Scientist: The target is the RNA polymerase subunit Rpb6: MGGGEDPDNADPNDDNVVVSGDASAAAAAREAAKNTVTSEKDKKVPNDKRTTTPYMTKYEKARVLGTRALQISGNAPVLIDVEGMTDPLQIAAKELQEKKIPLVVRRYLPDGFYEDWTCEELLT

The starting nanobody is: DVQLVESGGGLVQPGGSLRLSCAASGDTISNYIMGWYRQAPGKQRELVATINSSGSTYYADSVKGRFTISRDNAKNTVYLQMNSLRPEDTAVYYCNAFDEGGPDGGDQYWGQGTLVTVSS

A model of the two together, with the target as the first chain:
């Protein structure tokens, strides 16, 4: 169930978006999103024009696993057969291995544009 | 910061081979995801090949089987062996280093490029 915010503004605070890349650009995007929803959509790099690495970075992996483990602890549906596992971080690690984590990594570039990469498509 | 300098570009006939080199300085490349990109005139820059810190590689479909990326961490250098070259491989080739392990997660560095022309 979403909050009262407009889901179209590509809000960097979305629980399903893991922010990566230039920290100053990411902070500026959060402030700009408070002013207008259309400016954030204009900053997305089309999927076929992305130029950053297809590999999930070590930083992104740590953020993805931590975020997913918190979701699982909060009763989000698990997307794998847990086979007796109860530790949310262990479950998230298995989800990552099976490419089932339903999160998007958003990489901010220094110019304020960003690339969205799904956890499924990133190489590990 | 790492500085990257590409070399090895030139003019080659279709079917020929070239080996590009990317010499890095200012930092060791051992913890970086290294890559080659190319940009043809009037086109957007596109990924060609990457190699991560453990040696795993990825190739664009258009070059798979013809190009090989490798790294030599002792020489702080990355290579792109290009075989069976085609006119559509004509582009400026750029070396890229992507910081894999830093807490900021996402800084990348580019060389200035080396021109490859494949023409009869």

How does it sit on the target?

Colleague: All structures and binding effects here are computed, not measured. Numbering runs sequentially along each chain rather than by an antibody scheme. The nanobody lies along a target loop leading into a helix. Its framework residues Gln44, Tyr37 and Leu47 meet target Lys49, Thr51 and Pro54, respectively. CDR1 and CDR2 gather around target Thr53, Pro54 and Tyr55, while CDR3 reaches target Thr52, Thr53, Thr57 and Lys58.

Scientist: What happens with Ile33→Leu, Asn52→Tyr and Gly106→Phe?

Colleague: Ile33 in CDR1 rests against target Thr53 and Tyr55, Asn52 in CDR2 also meets Tyr55, and Gly106 in CDR3 grazes target Gly21. Computed binding goes down. The variant has no reliable pose, so crowding by the new rings is only a guess.

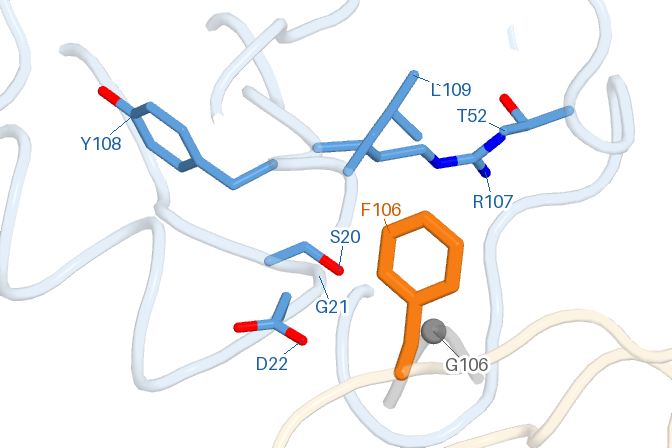
Gly106→Phe near target Gly21, Asp22 and Arg107, with the old side chain gray, the new one orange and target residues blue. The close-ups each come from a single predicted structure, whose polar contacts are dashed; the description keeps to bonds found in a majority of the models.

Scientist: And Ser56→Asn, Gly102→Asp and Gly105→Ser?

Colleague: The backbone of Ser56 in CDR2 hydrogen-bonds to target Tyr55. Both CDR3 glycines brush target Tyr59, and Gly105 also skims Ser20 and Gly21. The modelled interaction is about unchanged, so the starting design remains our reference. Asn56 keeps the backbone bond, Asp102 finds no lasting partner, and Ser105 grazes target Gly21. Binder Ser53 gains a hydrogen bond to target Lys58, without evident net benefit.

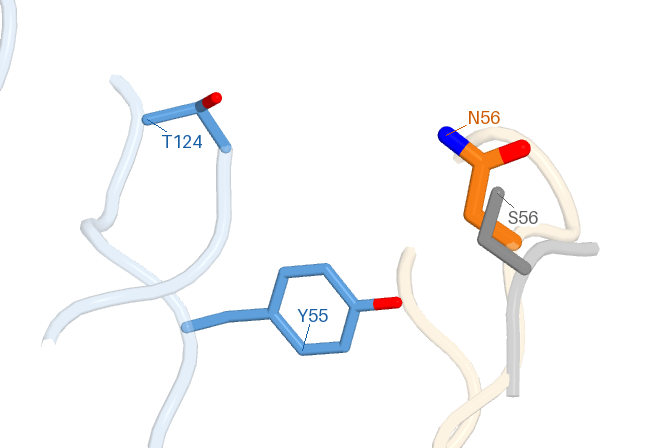
Ser56→Asn beside target Tyr55 and Thr124.

Scientist: What about Tyr58→Val, Asp99→Tyr and Glu100→His?

Colleague: Binder Tyr58 in CDR2 lies against target Pro54 and Leu123. In CDR3, Asp99 just reaches target Thr57, while Glu100 contacts target Thr57 and Lys58 and pairs backbones with the latter. This variant underperforms in silico. Its placement is uncertain; valine may cover the nonpolar patch less well, but any of the mutations could be responsible.

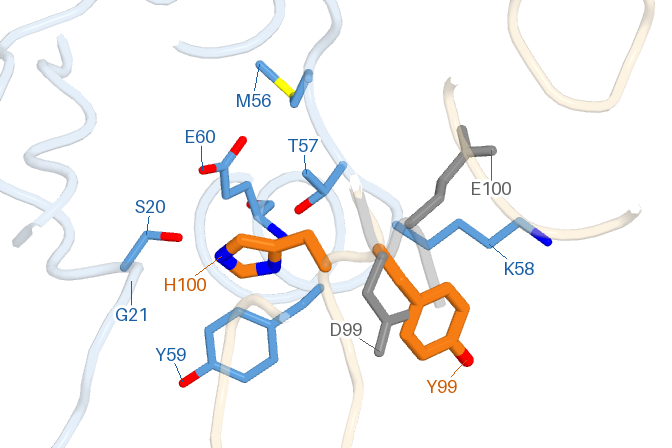
Glu100→His and Asp99→Tyr, overlaid on the reference pose near target Thr57, Lys58 and Tyr59.

Scientist: How do Thr50→Tyr, Tyr58→Leu and Asp99→Thr fare?

Colleague: Thr50 in CDR2 shares target Pro54 with binder Tyr58, which also meets target Leu123, and Asp99 lightly touches target Thr57. The combination is expected to hurt. No dependable pose emerges, though a tyrosine at position 50 could plausibly be too large beside the proline.

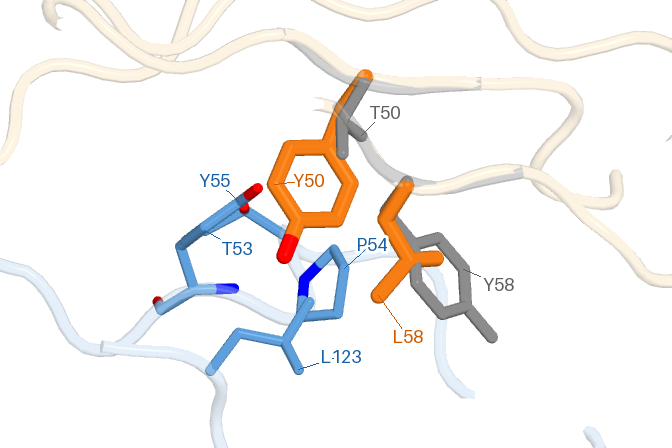
Thr50→Tyr and Tyr58→Leu, overlaid on the reference pose around target Pro54, Tyr55 and Leu123.

Scientist: What does Glu100→Asp do alone?

Colleague: Glu100 lies along target Thr57 and Lys58, with a backbone-to-backbone hydrogen bond to Lys58. Computed binding goes up sharply, and this becomes the reference. Asp100 pairs its backbone with those of target Lys58 and Tyr59, still rests against Lys58, and adds a side-chain hydrogen bond to that residue's backbone. The target's loop becomes a helix here, and helix starts often expose backbone NH groups. The shorter side chain probably places its carboxylate well for one.

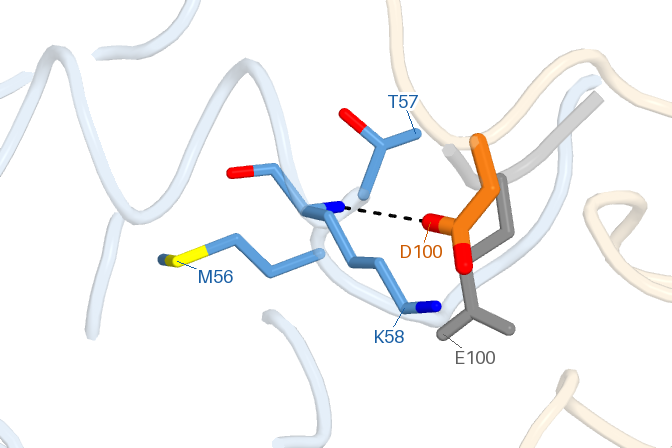
Glu100→Asp beside target Met56, Thr57 and Lys58.

Scientist: And Phe98→Tyr?

Colleague: In the reference, this CDR3 ring contacts target Thr52, Thr53, Thr57 and Arg107. The modelled interaction gets stronger, so Tyr98 is carried forward. It keeps the threonine contacts and loses the arginine. A hydroxyl may suit these polar surroundings, but no new hydrogen bond appears to explain the gain.

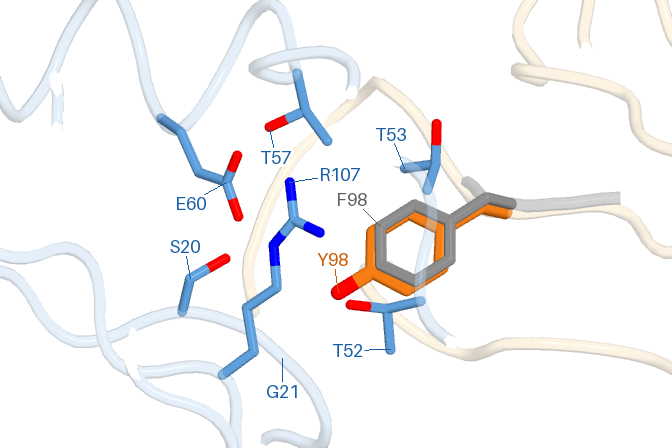
Phe98→Tyr among target Thr52, Thr53, Thr57 and Arg107.

Scientist: What about Asn52→Thr, Tyr58→Lys and Gly101→Tyr?

Colleague: Asn52 touches target Tyr55, binder Tyr58 now spans target Pro54, Tyr55 and Leu123, and Gly101 in CDR3 brushes target Tyr59. Together they make the modelled interaction much weaker. The variant cannot be placed with confidence. Changing both neighbours of target Tyr55 may disturb the CDR2 contact surface, though no single cause is isolated.

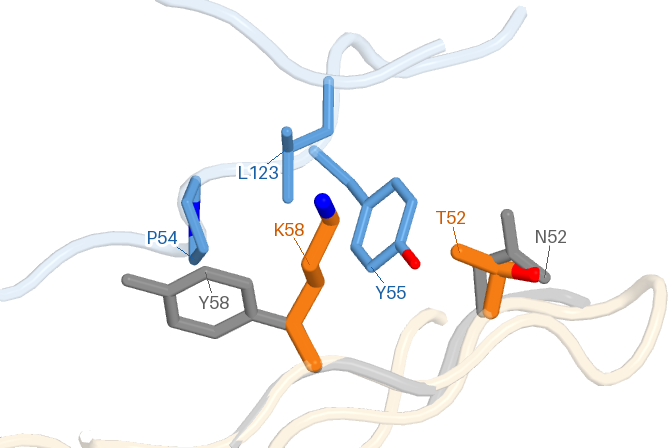
Tyr58→Lys and Asn52→Thr, overlaid on the reference pose by target Pro54, Tyr55 and Leu123.

Scientist: What does Asp100→Glu do, now that Tyr98 is present?

Colleague: Asp100 bonds to the backbones of target Lys58 and Tyr59, using its side chain as well at Lys58. The reversal underperforms the reference in silico. Glu100 keeps both backbone pairings and touches target Thr57 and Lys58, but the side-chain hydrogen bond is gone. That points to carboxylate placement, more than the Tyr59 pairing, as aspartate's advantage.

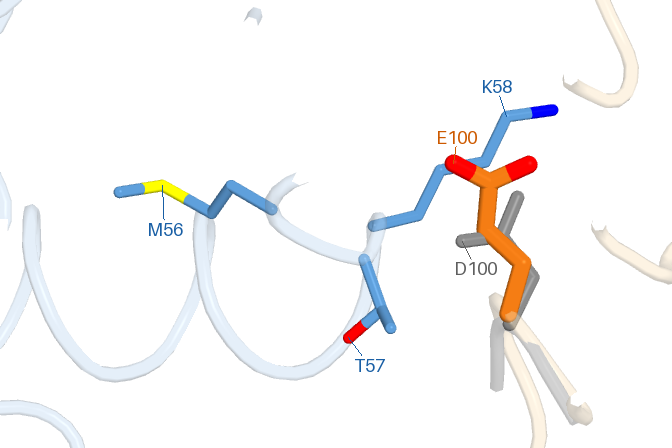
Asp100→Glu beside target Met56, Thr57 and Lys58.

Scientist: How about Tyr58→Lys, Gly101→Tyr and Asp107→Gly?

Colleague: Binder Tyr58 covers target Pro54, Tyr55 and Leu123, Gly101 grazes target Tyr59, and Asp107 in CDR3 sits near the similarly negative target Asp22. Computed binding goes up, and all three mutations join the reference. Binder Lys58 still reaches Pro54 and Leu123, Tyr101 leans on and hydrogen-bonds to target Lys58, and Gly107 has no persistent contact.

Relief of charge repulsion and the new tyrosine contact may both contribute. Since Tyr58→Lys and Gly101→Tyr also appear in the unfavourable variant with Asn52→Thr, keeping Asn52, removing Asp107, or both seems to matter.

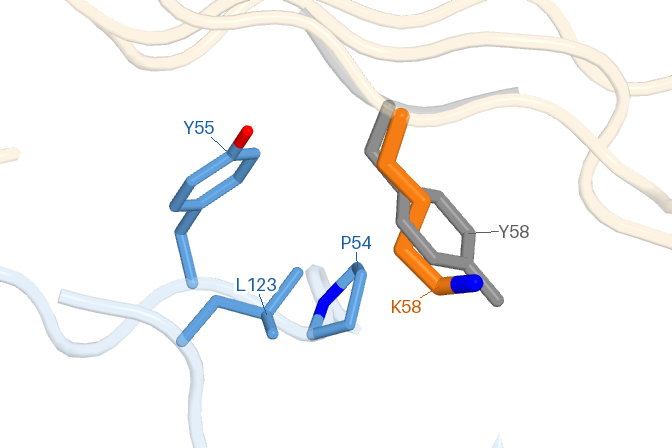
Binder Tyr58→Lys by target Pro54, Tyr55 and Leu123.

Scientist: And Asp104→Val?

Colleague: Asp104 in CDR3 has no regular partner on the target. The mutation is expected to hurt. Val104 does touch target Thr52 and Arg107, and its backbone bonds to target Ser20, but other contacts shift. Binder Ser56 gains a hydrogen bond to target Tyr55, Asp100 a salt bridge to target Lys58, and Gly102 a backbone bond to target Thr57. Meanwhile, binder Thr57 loses its backbone bond to target Tyr55, Tyr98 leaves target Thr57, and Tyr101 loses its bond to target Lys58. The rearrangement may cost more than the added contacts repay.

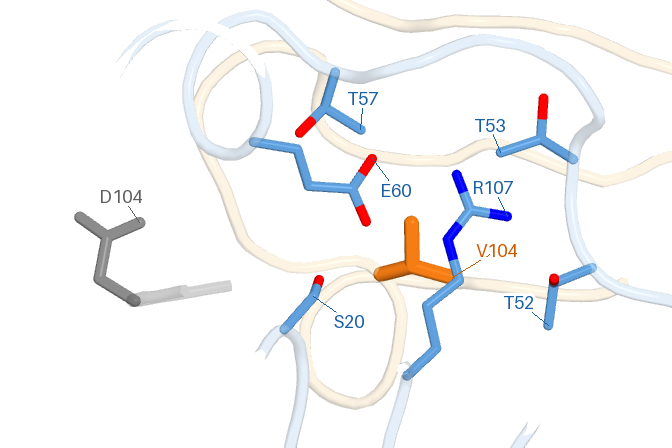
Asp104→Val near target Ser20, Thr52 and Arg107, with the reference overlaid on the variant's pose.

Scientist: What happens with Gly106→Glu?

Colleague: Gly106 only skims target Asp22 and Pro110. Computed binding stays about level, and the reference stands. Glu106 settles against Pro110, a gain perhaps offset by bringing negative charge near Asp22.

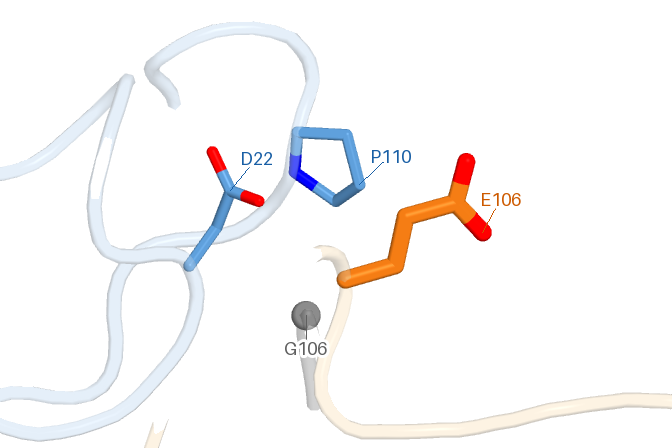
Gly106→Glu near target Asp22 and Pro110.

Scientist: And Asp99→Trp, Tyr101→Trp and Gly106→Glu together?

Colleague: Asp99 grazes target Thr57, Tyr101 contacts and hydrogen-bonds to target Lys58, and Gly106 brushes target Asp22 and Pro110. Computed binding goes down steeply, with no trustworthy pose. Because Gly106→Glu is roughly neutral alone, suspicion falls on the tryptophans, which may distort CDR3 or sacrifice the tyrosine's bond.

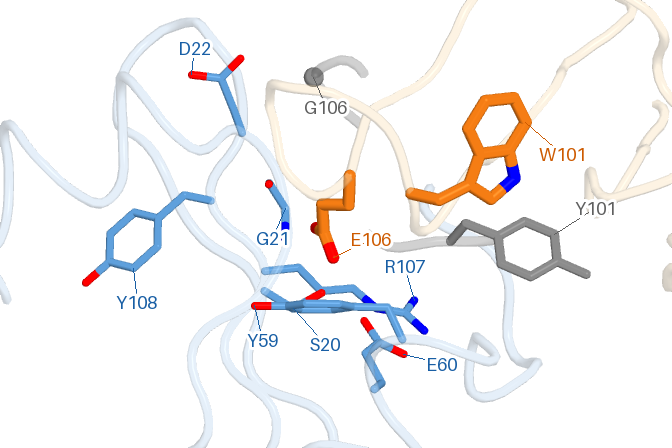
Gly106→Glu and Tyr101→Trp, overlaid on the reference pose near target Asp22, Tyr59 and Arg107.

Scientist: What about Asn52→Arg, Asp100→Lys and Gly102→Leu?

Colleague: Asn52 meets target Tyr55, Asp100 bonds to target Lys58 and Tyr59, and Gly102 just reaches Tyr59. This variant underperforms badly in silico. Its contacts are unresolved, but lysine cannot accept the hydrogen bond that aspartate does, and it would bring positive charge toward target Lys58. The other mutations may add crowding.

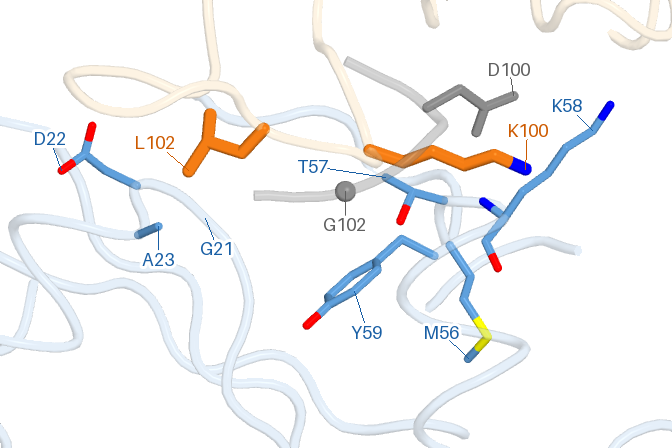
Asp100→Lys and Gly102→Leu, overlaid on the reference pose near target Thr57, Lys58 and Tyr59.

Scientist: How does Ser56→Arg fare?

Colleague: Ser56 rests against target Tyr55. The modelled interaction is essentially the same, so serine stays. Arg56 keeps that contact and hydrogen-bonds to the backbone of target Thr124. Restraining a long, well-hydrated side chain may cancel the benefit.

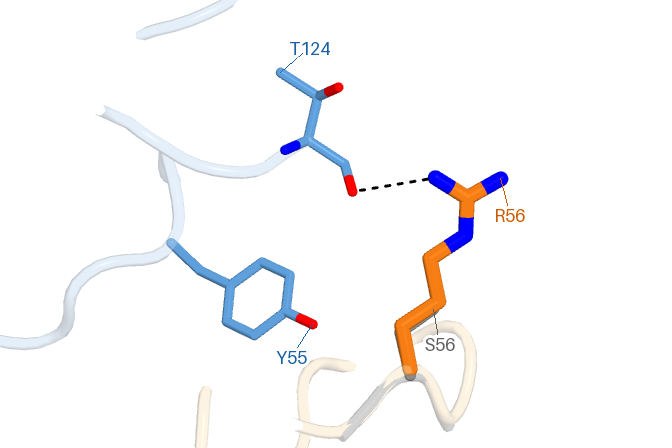
Ser56→Arg beside target Tyr55 and Thr124.

Scientist: And Asp100→Pro?

Colleague: Asp100 pairs backbones with target Lys58 and Tyr59, and its side chain bonds to the Lys58 backbone. With proline, the modelled interaction gets far weaker, and no convincing pose remains. Proline lacks both a backbone NH and a carboxylate, and it restricts loop shape, so it probably dismantles that network.

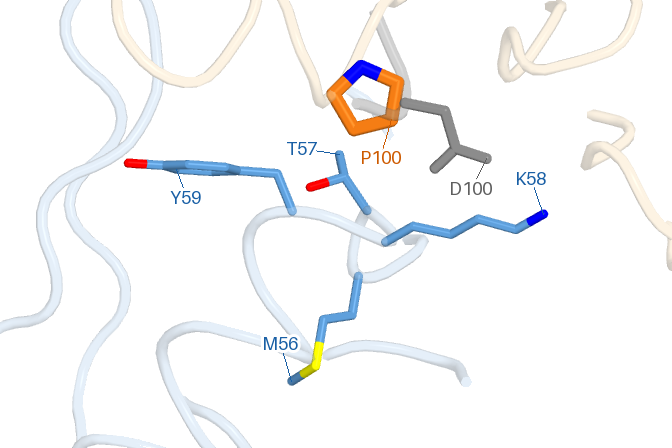
Asp100→Pro, overlaid on the reference pose by target Thr57, Lys58 and Tyr59.

Scientist: Which design comes out best overall?

Colleague: The one carrying Tyr58→Lys, Phe98→Tyr, Glu100→Asp, Gly101→Tyr and Asp107→Gly. It far outperforms the start in silico, and its interface is confidently predicted. Its sequence is: DVQLVESGGGLVQPGGSLRLSCAASGDTISNYIMGWYRQAPGKQRELVATINSSGSTKYADSVKGRFTISRDNAKNTVYLQMNSLRPEDTAVYYCNAYDDYGPDGGGQYWGQGTLVTVSS

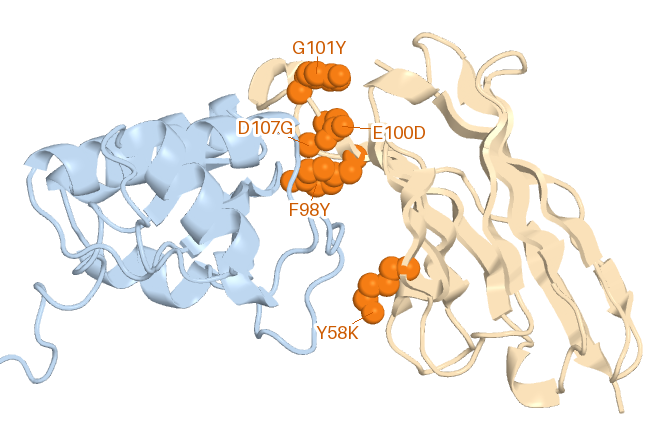
The final complex, with the target pale blue, the binder pale orange and side chains that differ from the start as orange spheres.

Scientist: So what does this target want from a binder?

Colleague: Most clearly, the predictions favor aspartate at binder position 100, bonding to the backbone where target Lys58 and Tyr59 begin a helix. They also favor tyrosine over phenylalanine at 98, against the target's threonines. Lysine at 58, tyrosine at 101 and glycine at 107 are supported only as a set, which keeps contact with target Pro54 and Leu123, engages target Lys58 and removes an acid near target Asp22.

The remaining interface rests on binder Ile33, Leu47, Thr50, Asn52, Ser56 and Thr57 around target Pro54 and Tyr55, with Tyr37 on target Thr51, Gln44 on target Lys49 and Pro103 on target Tyr59. Position 56 tolerates other polar side chains.

The predictions argue against glutamate or proline at 100 and valine at 104. Every variant that changes Asn52 or Asp99 also loses computed binding, though always alongside other mutations. Extra contacts alone are not reliably expected to help, so prefer side chains that fit the target's loop and helix start while preserving the existing hydrogen bonds.